Antibody changes at the acidic face of a Nocardioides acyl carrier protein

The binder, an antibody Fv, covers a largely helical surface of this acyl carrier protein, where small and nonpolar side chains lie among acidic ones, flanked by loops. All structures and binding outcomes here are computed, and none has been checked by experiment.

Target: MQDRVEQIVREFVARVKPEAGEVAVETPLYADGVGLDSLEAAELSAVLEDEFGTDPFQGETMPETLSDIVSFYATA

Starting design: VH: QVQLQQSGPELVKPGVSVKISCKASGYTFTDYLIYWVKQRPGQGLEWIGWIIPYSGVTKYNEKFKGKATLTADTSSSTASMQLSSLTSEDSAVYFCARLDKDGAQYWGQGTSVTVSS VL: DIVLTQSPASLAVSLGQRATISCRASESVQIDFLTSLNWYQQKPGQPPKLLIYRASILESGIPARFSGSGSRTDFTLTINPVEADDVATYYCQQIDVSTYTFGSGTKLEIK

Computed backbone of the complex, before any changes:
């Protein structure tokens, strides 16, 4: 589960932000790190829900890092 | 100038499907979400879903899963919504809009769908 | 899912006076890079028109007599002074990555 979540997110980032290189689990996803914009975040939300059935972006707190997304699915 | 031109009004019988088109011009079609909204007569606005034209990825309001299907054709810069198995509850004006991170500045003119027996 | 409740459902205001429209969210809304609270104006037979985004930022071309304020669960659209052209229904909207919820709407009339 954890490896698959990391793989899906990293493949997504590689597609939309090829200049970012490999994303560490603690690297911020948005303006202060990888640089995902709100459109890219919306696409990631849809990709994750399609793959895993739940959407971490609909939770009470917005995920800020890959680690936050992994943690969301680890406790589901 | 940014423009979203929707297809014309539809008068249809219950049980059939209808496809509403939204043709974009004046900007790079693949750079923005296309967002769809329903408004029944005298009622408020209700989001249906959105599509990312570049990838074809969609997200739906749960209420509209199974009712609405969103597609985009990048060669014609046209987003489309198909509404299936129409009932009187589907009679409404439907809007498309170009969405960015801060909201929707640009809207189509609306497409009226009337479902009557 | 977040619910946006507007109050009042309708109001009548004299020309030249102040109109105040409230939008209350069922959950706290934190305006940030990915989240916006917007206000739209809609006249009959027309699409909605964006007035305010990110709670308080005026959209290009919108008169300065429109303003937005608020935070967390309580947001306000203010029209001051009200002009005849302002007769419309006003909607708040919350955009959060995966959801795009509209408020219940407030109809403004001139008395």
């Amino acid at each position: 589960m954890q490896d698959r979540v990391e793989q899906i997110v990293r493949e997504f980032v590689a597609r939309v932000k090829p200049e970012a290189g490999e994303v560490a689990v603690e690297t911020p996803l948005y303006a202060d790190g990888v640089g995902l914009d709100s459109l890219e975040a919306a696409e990631l939300s849809a990709v994750l829900e399609d793959e895993f059935g739940t959407d971490p972006f609909q939770g009470e707190t917005m995920p800020e890092t890959l680690s936050d997304i992994v943690s969301f699915y680890a406790t589901a | 100038q940014v423009q979203l031109q929707q297809s014309g009004p539809e008068l249809v019988k219950p049980g059939v499907s209808v496809k509403i088109s939204c043709k974009a011009s004046g900007y790079t079609f693949t750079d923005y979400l296309i967002y769809w909204v329903k408004q029944r007569p005298g009622q408020g606005l209700e989001w249906i879903g959105w599509i990312i034209p570049y990838s074809g990825v969609t997200k739906y309001n749960e209420k509209f899963k199974g009712k609405a299907t969103l597609t985009a054709d990048t060669s014609s810069s046209t987003a489309s919504m198909q509404l299936s198995s129409l009932t009187s509850e589907d009679s409404a004006v439907y809007f498309c809009a170009r969405l960015d991170k801060d909201g929707a500045q640009y809207w189509g003119q609306g497409t009226s769908v009337t479902v009557s027996s | 899912d977040i619910v946006l409740t507007q109050s009042p459902a309708s109001l009548a205001v004299s020309l030249g006076q102040r109109a105040t429209i409230s939008c209350r969210a069922s959950e706290s809304v934190q305006i940030d890079f990915l989240t916006s609270l917007n206000w739209y104006q809609q006249k009959p037979g027309q699409p909605p028109k964006l007035l305010i985004y990110r709670a308080s930022i005026l959209e290009s071309g919108i008169p300065a007599r429109f303003s937005g304020s608020g935070s967390r669960t309580d947001f306000t659209l203010t029209i001051n002074p009200v002009e005849a052209d302002d007769v419309a229904t006003y909607y708040c909207q919350q955009i959060d990555v995966s959801t795009y919820t509209f408020g219940s709407g407030t109809k403004l009339e001139i008395k």

Numbering is sequential along each chain. Antibody residues are marked heavy or light, and unmarked ones belong to the target. Initially, heavy CDR2 lies across Ala42, Glu43 and Ala46 and reaches Glu49 and Asp55, while the light chain covers Tyr30, Phe57 and Met62. Each mutant is built on the baseline, the best design so far.

The first mutant combines heavy D31S and light S98T. Heavy Asp31 grazes Leu39, and light Ser98 rests on Gln58. Predicted affinity stays about level, so the baseline stands. Heavy Ser31 has no lasting contact, while light Thr98 adds Phe57 and light Phe33 reaches Gly35, apparently too little to matter.

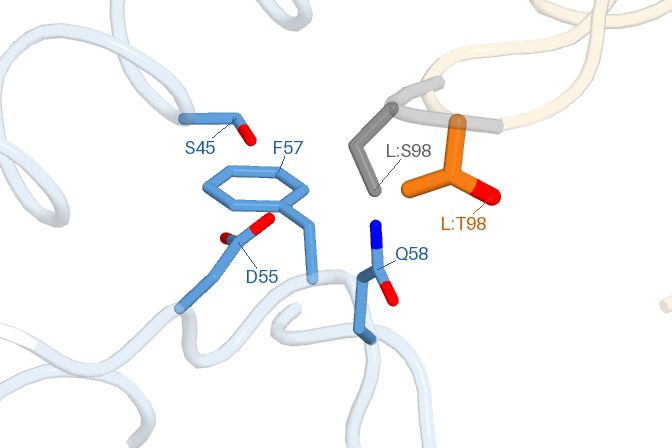
Light S98T near Phe57 and Gln58, with the old side chain gray, the new one orange and target residues blue. Here and below, any dashes link polar atoms that lie close in one sampled model; a bond that most other predictions lack is treated as absent in the text.

Heavy D31F and K59S replace that same aspartate and a lysine that forms salt bridges with Glu49 and Asp55. Swapped into the baseline, they severely impair predicted binding, and the complex cannot be modelled reliably. Serine cannot supply the lysine's charge, a plausible cause, though the phenylalanine may share the blame.

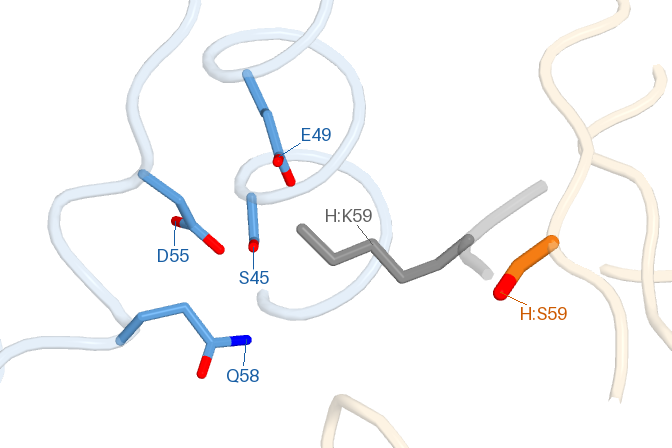
Heavy K59S near Glu49 and Asp55.

Heavy Y54R and G103L alter a tyrosine that brushes Arg15 and a glycine with no stable contact. The pair is predicted to stabilize the complex and becomes the baseline. Heavy Arg54 forms a salt bridge with Glu43, heavy Leu103 just reaches Ser38, and heavy Lys101 now pairs with Asp37, although light Phe33 leaves Leu36. Better charge matching probably helps, but neither change is tested alone.

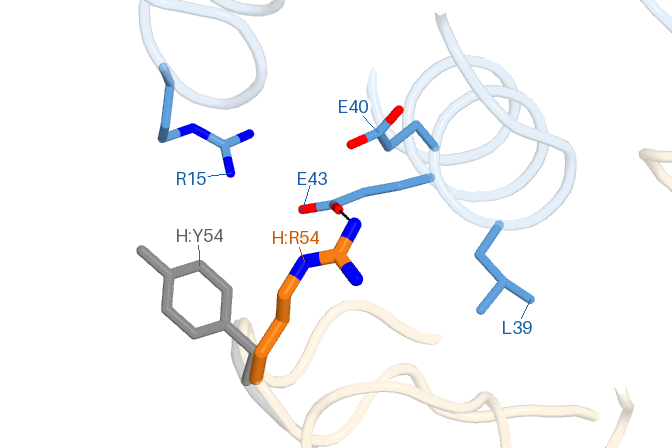
Heavy Y54R near Arg15 and Glu43.

Heavy Y32R comes with light F33Y. Heavy Tyr32 skims Leu39, and light Phe33 lies against Tyr30. Predicted affinity declines. Both replacements keep those contacts, but the salt bridges to Glu43 and Asp37 disappear, as does heavy Trp50's contact with Ala46. The cost seems indirect, and adding positive charge is evidently no guarantee on this acidic surface.

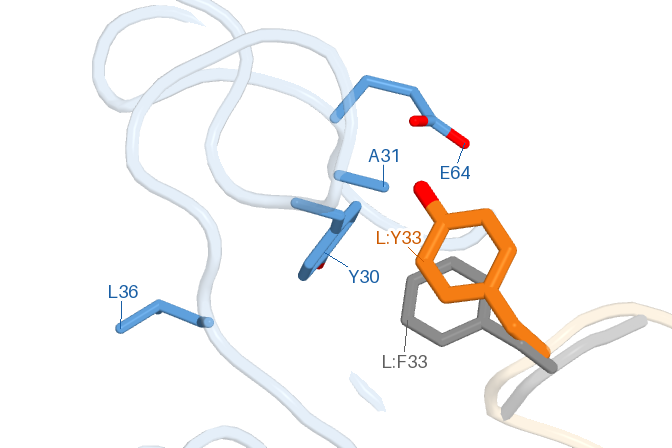
Light F33Y beside Tyr30 and Leu36.

In heavy S55E with light S98R, the heavy serine starts out hydrogen-bonded to Glu43, and the light one is marginally touching Ser45, Asp55 and Gln58. Together the changes weaken modelled binding. Heavy Glu55 pairs with Arg15 but sits close to Glu43, where repulsion may outweigh the gain. Light Arg98 lies on Gln58 without finding an acidic partner.

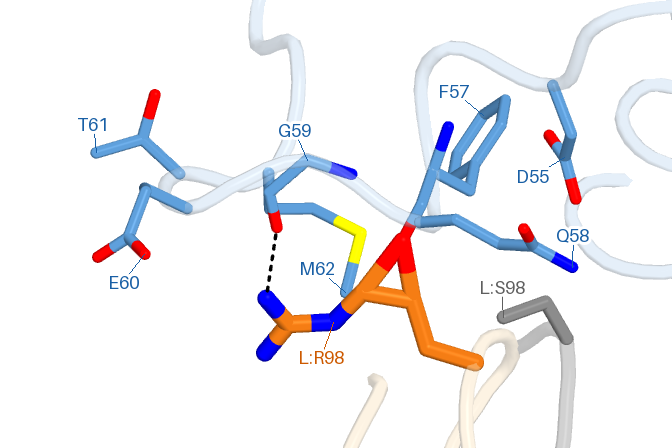
Light S98R near Asp55 and Gln58.

Heavy W50N and L103M replace the tryptophan covering Ala42 and Ala46 and the leucine at the edge of Ser38. The predicted complex is less stable. Neither new residue holds a contact, and the Asp37 salt bridge goes, despite new bonds from heavy Lys59 to Ser45 and heavy Lys65 to Glu49. Alanines leave room for a broad ring, which a small, polar asparagine probably cannot replace.

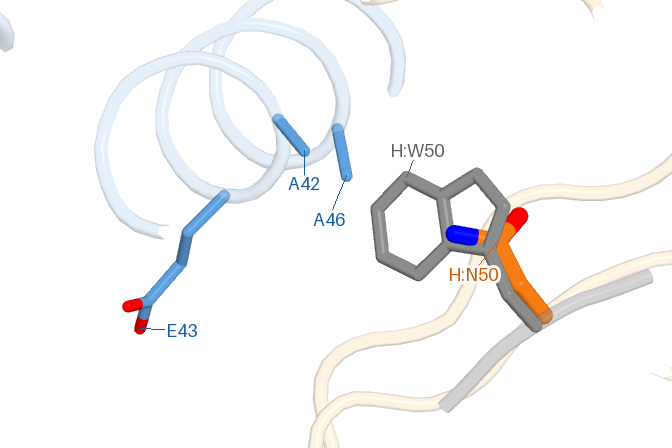
Heavy W50N near Ala42 and Ala46.

Heavy V57S and light V97M exchange two valines, the heavy one against Glu43 and the light one among Ala41, Ala42, Phe57 and Met62. Computed affinity falls. Heavy Ser57 only skims Glu43, Ala46 and Val47, and light Met97 loses Met62, although heavy Lys59 bonds to Ser45. Compact, branched side chains seem to fit these sites better.

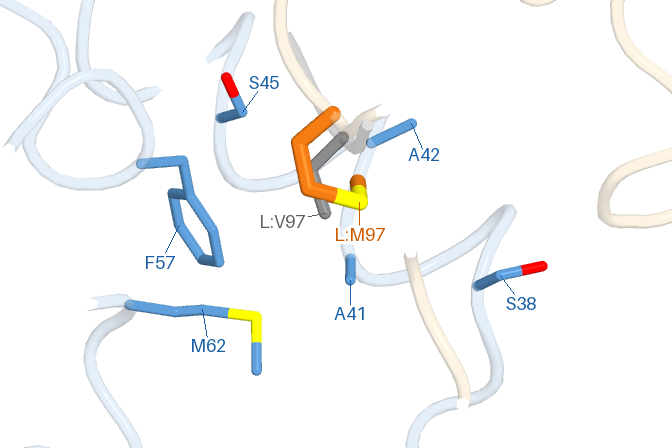
Light V97M near Ala41, Ala42, Phe57 and Met62.

Light F33H and L34P alter neighbours that both touch Tyr30, with the leucine also covering Ser38 and Met62. Placed in the baseline, they impair predicted binding. Light His33 shifts to Ser38, and light Pro34 keeps only Tyr30. Heavy Lys59 gains Ser45 and light Thr99 gains Gln58, but heavy Trp50 leaves Ala46. Reduced nonpolar coverage is a likely cost, and proline may also distort the loop.

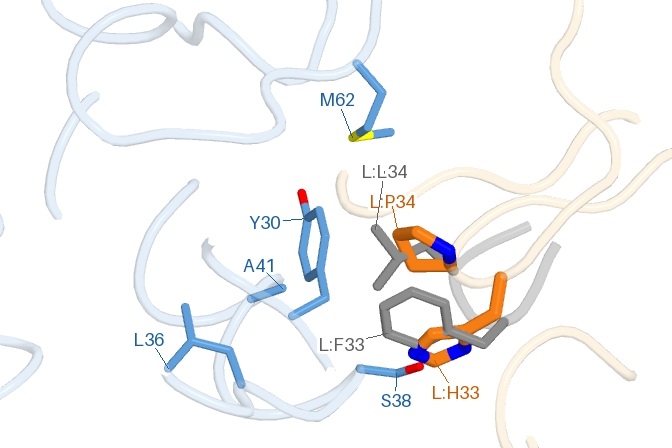
Light L34P and F33H near Tyr30, Ser38 and Met62.

Heavy K59Q and light V97Y replace the lysine paired with Glu49 and Asp55 and the valine among Ala41, Ala42, Phe57 and Met62. The complex is predicted to be greatly destabilized, with no trustworthy binding arrangement to inspect. Glutamine lacks the charge and tyrosine may overfill the valine's site, so either could be responsible.

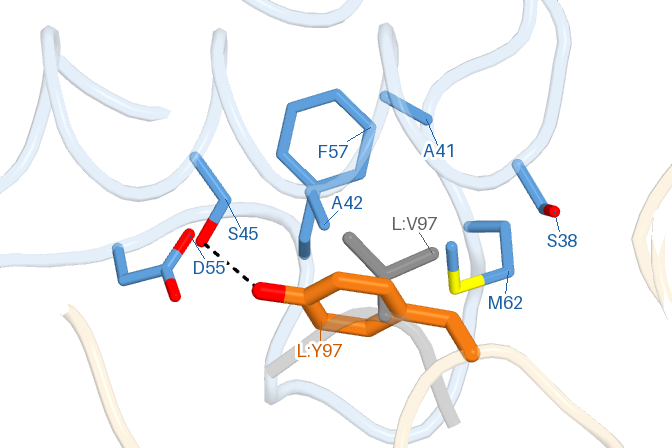
Light V97Y near Ala42, Phe57 and Met62.

Heavy Q105T and light T35Y change a glutamine with no regular target contact and a threonine just touching Met62. Predicted affinity improves, and both enter the baseline. Light Tyr35 packs against Met62 and hydrogen-bonds to the Phe57 backbone, while heavy Thr105 stays out of contact. The tyrosine's reach and hydroxyl offer the likelier explanation, and the gain comes even though heavy Arg54 loses its Glu43 salt bridge.

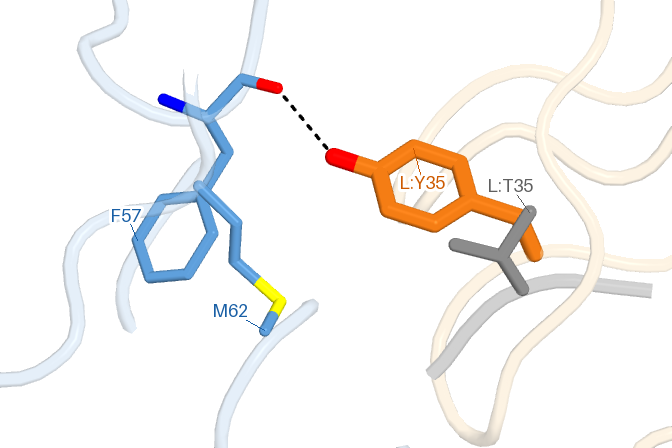
Light T35Y beside Phe57 and Met62.

Heavy K59N and light Y35W replace the lysine, now paired with Glu49 alone, and the tyrosine on Phe57 and Met62. They sharply reduce predicted binding. Heavy Asn59 scarcely reaches Glu49 and light Trp35 makes no lasting contact, though light Val97 picks up Met62. Losing a salt bridge and a backbone hydrogen bond together probably accounts for the drop.

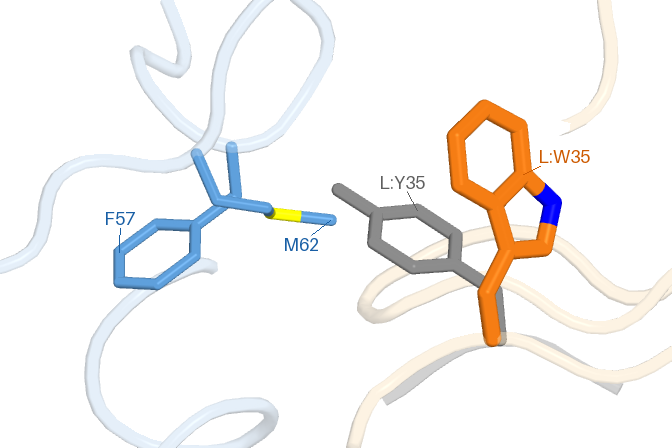
Light Y35W with Phe57 and Met62.

Heavy S55Y and D100T remove the serine bonded to Glu43 and an aspartate grazing Ser38. The modelled complex is much less stable. Heavy Tyr55 leans on Glu43 without the hydrogen bond, heavy Thr100 still grazes Ser38, and heavy Ile52 gains Ala42. The lost bond may contribute, but the contacts do not fully explain so large a fall.

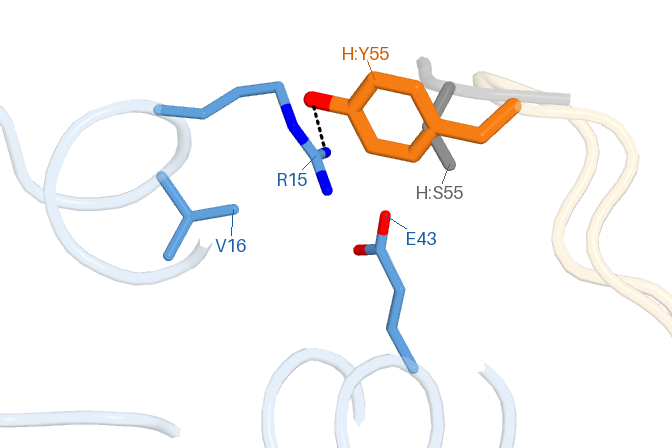
Heavy S55Y near Arg15 and Glu43.

Heavy L33F and light F33H change a leucine lightly touching Leu39 and Ala42 and the phenylalanine on Tyr30. Predicted affinity drops. Heavy Phe33 packs against Leu39, light His33 keeps Tyr30, and light Ser98 gains Ala42. However, heavy Ile52 loses Leu39, and heavy Ser55 and heavy Val57 both lose Glu43, suggesting that the larger heavy-chain ring displaces CDR2.

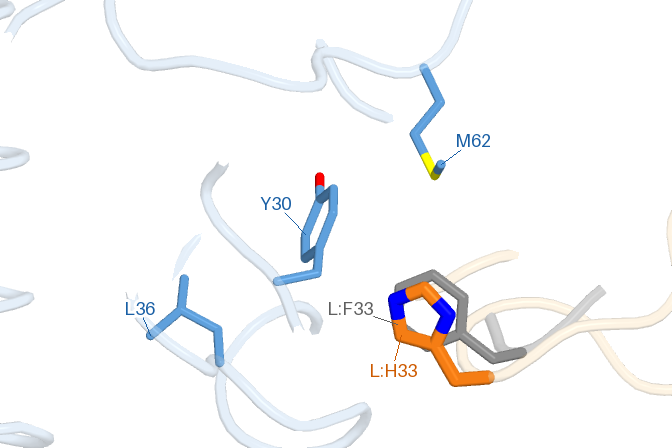
Light F33H near Tyr30.

Heavy D100V and light D32N replace aspartates on the fringes of Ser38 and Met62, respectively. In the baseline, the pair weakens computed binding. Light Asn32 keeps its faint contact, heavy Val100 has none, and heavy Lys101 loses Asp37. Heavy Asp100 may help shape the loop that presents this lysine.

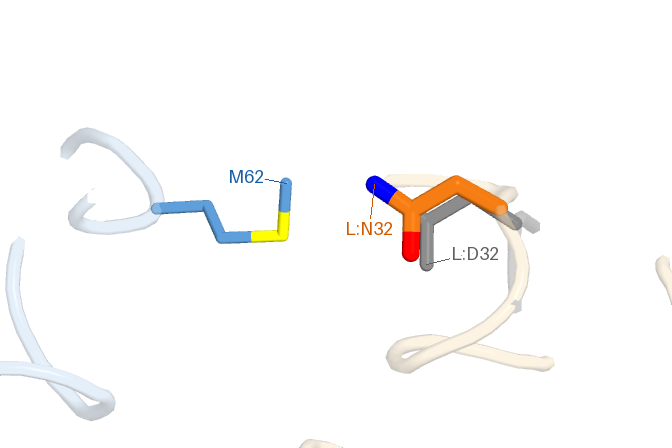
Light D32N near Met62.

Heavy I52V and light Q30E alter an isoleucine lying on Leu39 and Glu43 and a glutamine brushing Glu60. They are predicted to stabilize the complex and are carried forward. Heavy Val52 keeps only Glu43, and light Glu30 has no steady contact. Meanwhile heavy Val57 gains Val47, and heavy Leu99 and heavy Lys101 close on Leu39. Trimming one carbon may let the heavy loops settle, though the valine's share is not isolated.

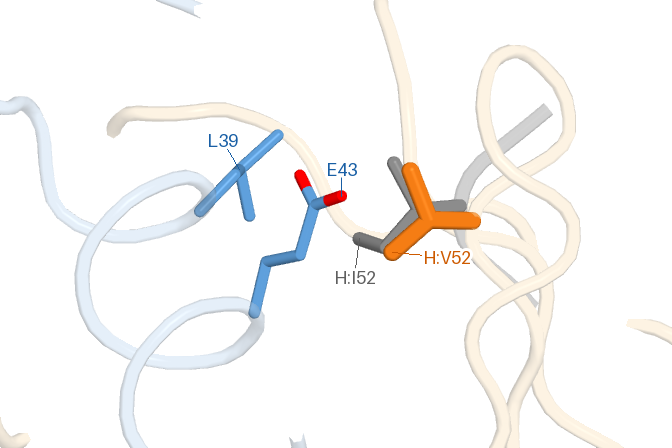
Heavy I52V beside Leu39 and Glu43.

Heavy D31F and D100L replace two aspartates at the margin of Leu39, the second also grazing Ser38. Predicted affinity falls steeply. Heavy Phe31 merely brushes Leu39, and heavy Leu100 brushes Ser38. Light Tyr35 regains Met62, but heavy Val57 loses Val47 and light Asp96 loses a backbone hydrogen bond with Gln58. The added nonpolar bulk finds little to cover and may shift the whole fit.

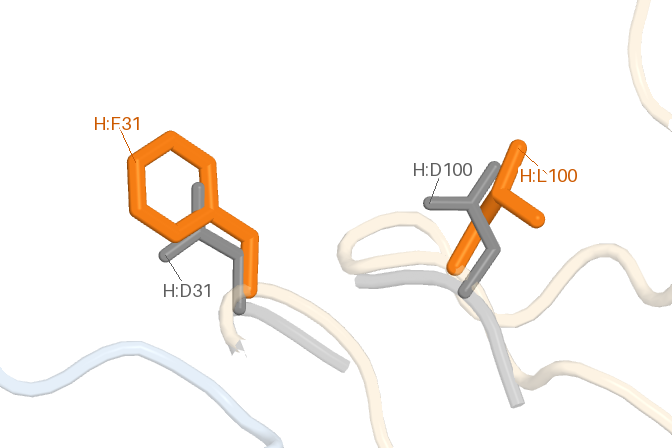
Heavy D100L and D31F, with no target residue near enough to draw.

The best design carries heavy I52V, Y54R, G103L and Q105T with light Q30E and T35Y. It is predicted to bind far better than the start, with a confidently modelled interface.

Final design: VH: QVQLQQSGPELVKPGVSVKISCKASGYTFTDYLIYWVKQRPGQGLEWIGWIVPRSGVTKYNEKFKGKATLTADTSSSTASMQLSSLTSEDSAVYFCARLDKDLATYWGQGTSVTVSS VL: DIVLTQSPASLAVSLGQRATISCRASESVEIDFLYSLNWYQQKPGQPPKLLIYRASILESGIPARFSGSGSRTDFTLTINPVEADDVATYYCQQIDVSTYTFGSGTKLEIK

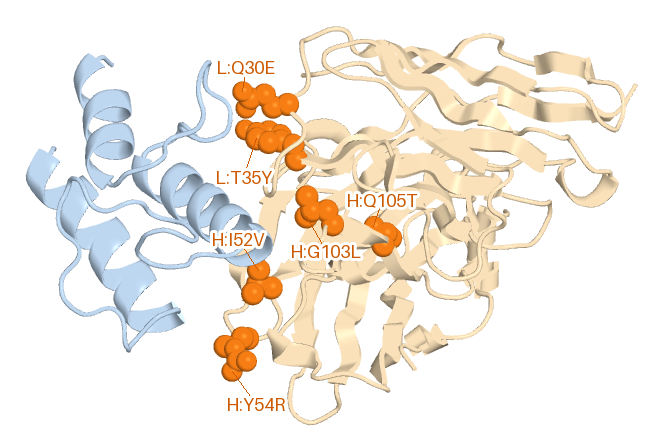
The final complex, with the target pale blue, the binder pale orange and side chains that differ from the start as orange spheres.

The predictions favor nonpolar cover over the central helix, with well-placed positive charges at its ends. That means a broad aromatic at heavy 50 over Ala42 and Ala46, valines at heavy 52 and 57 along Glu43 and Val47, and leucines at heavy 99 and 103 against Leu39 and Ser38. Heavy Ser55 supplies a small hydrogen-bond donor for Glu43, heavy Lys101 pairs with Asp37, and heavy Lys59 pairs with Glu49. Every mutant lacking heavy Lys59 fares far worse in the models, although each has a second change.

On the light chain, the predictions favor Phe33 and Leu34 of that chain around the target's Tyr30, a compact valine at light 97 against Ala42 and Phe57, and polar contacts from light Asp96 and light Ser98 to Gln58, with the serine also bonding to Ser45. Light Tyr35 and heavy Arg54 arrive in favorable pairs, but neither is among the main final contacts, so their roles are less certain.

The same predictions argue against an acid beside Glu43, larger side chains at heavy 31, 33 and 55 or light 97, and replacing heavy Asp100, which seems to matter despite scant contact. Since all changes are made in pairs, these preferences remain inferences about individual positions.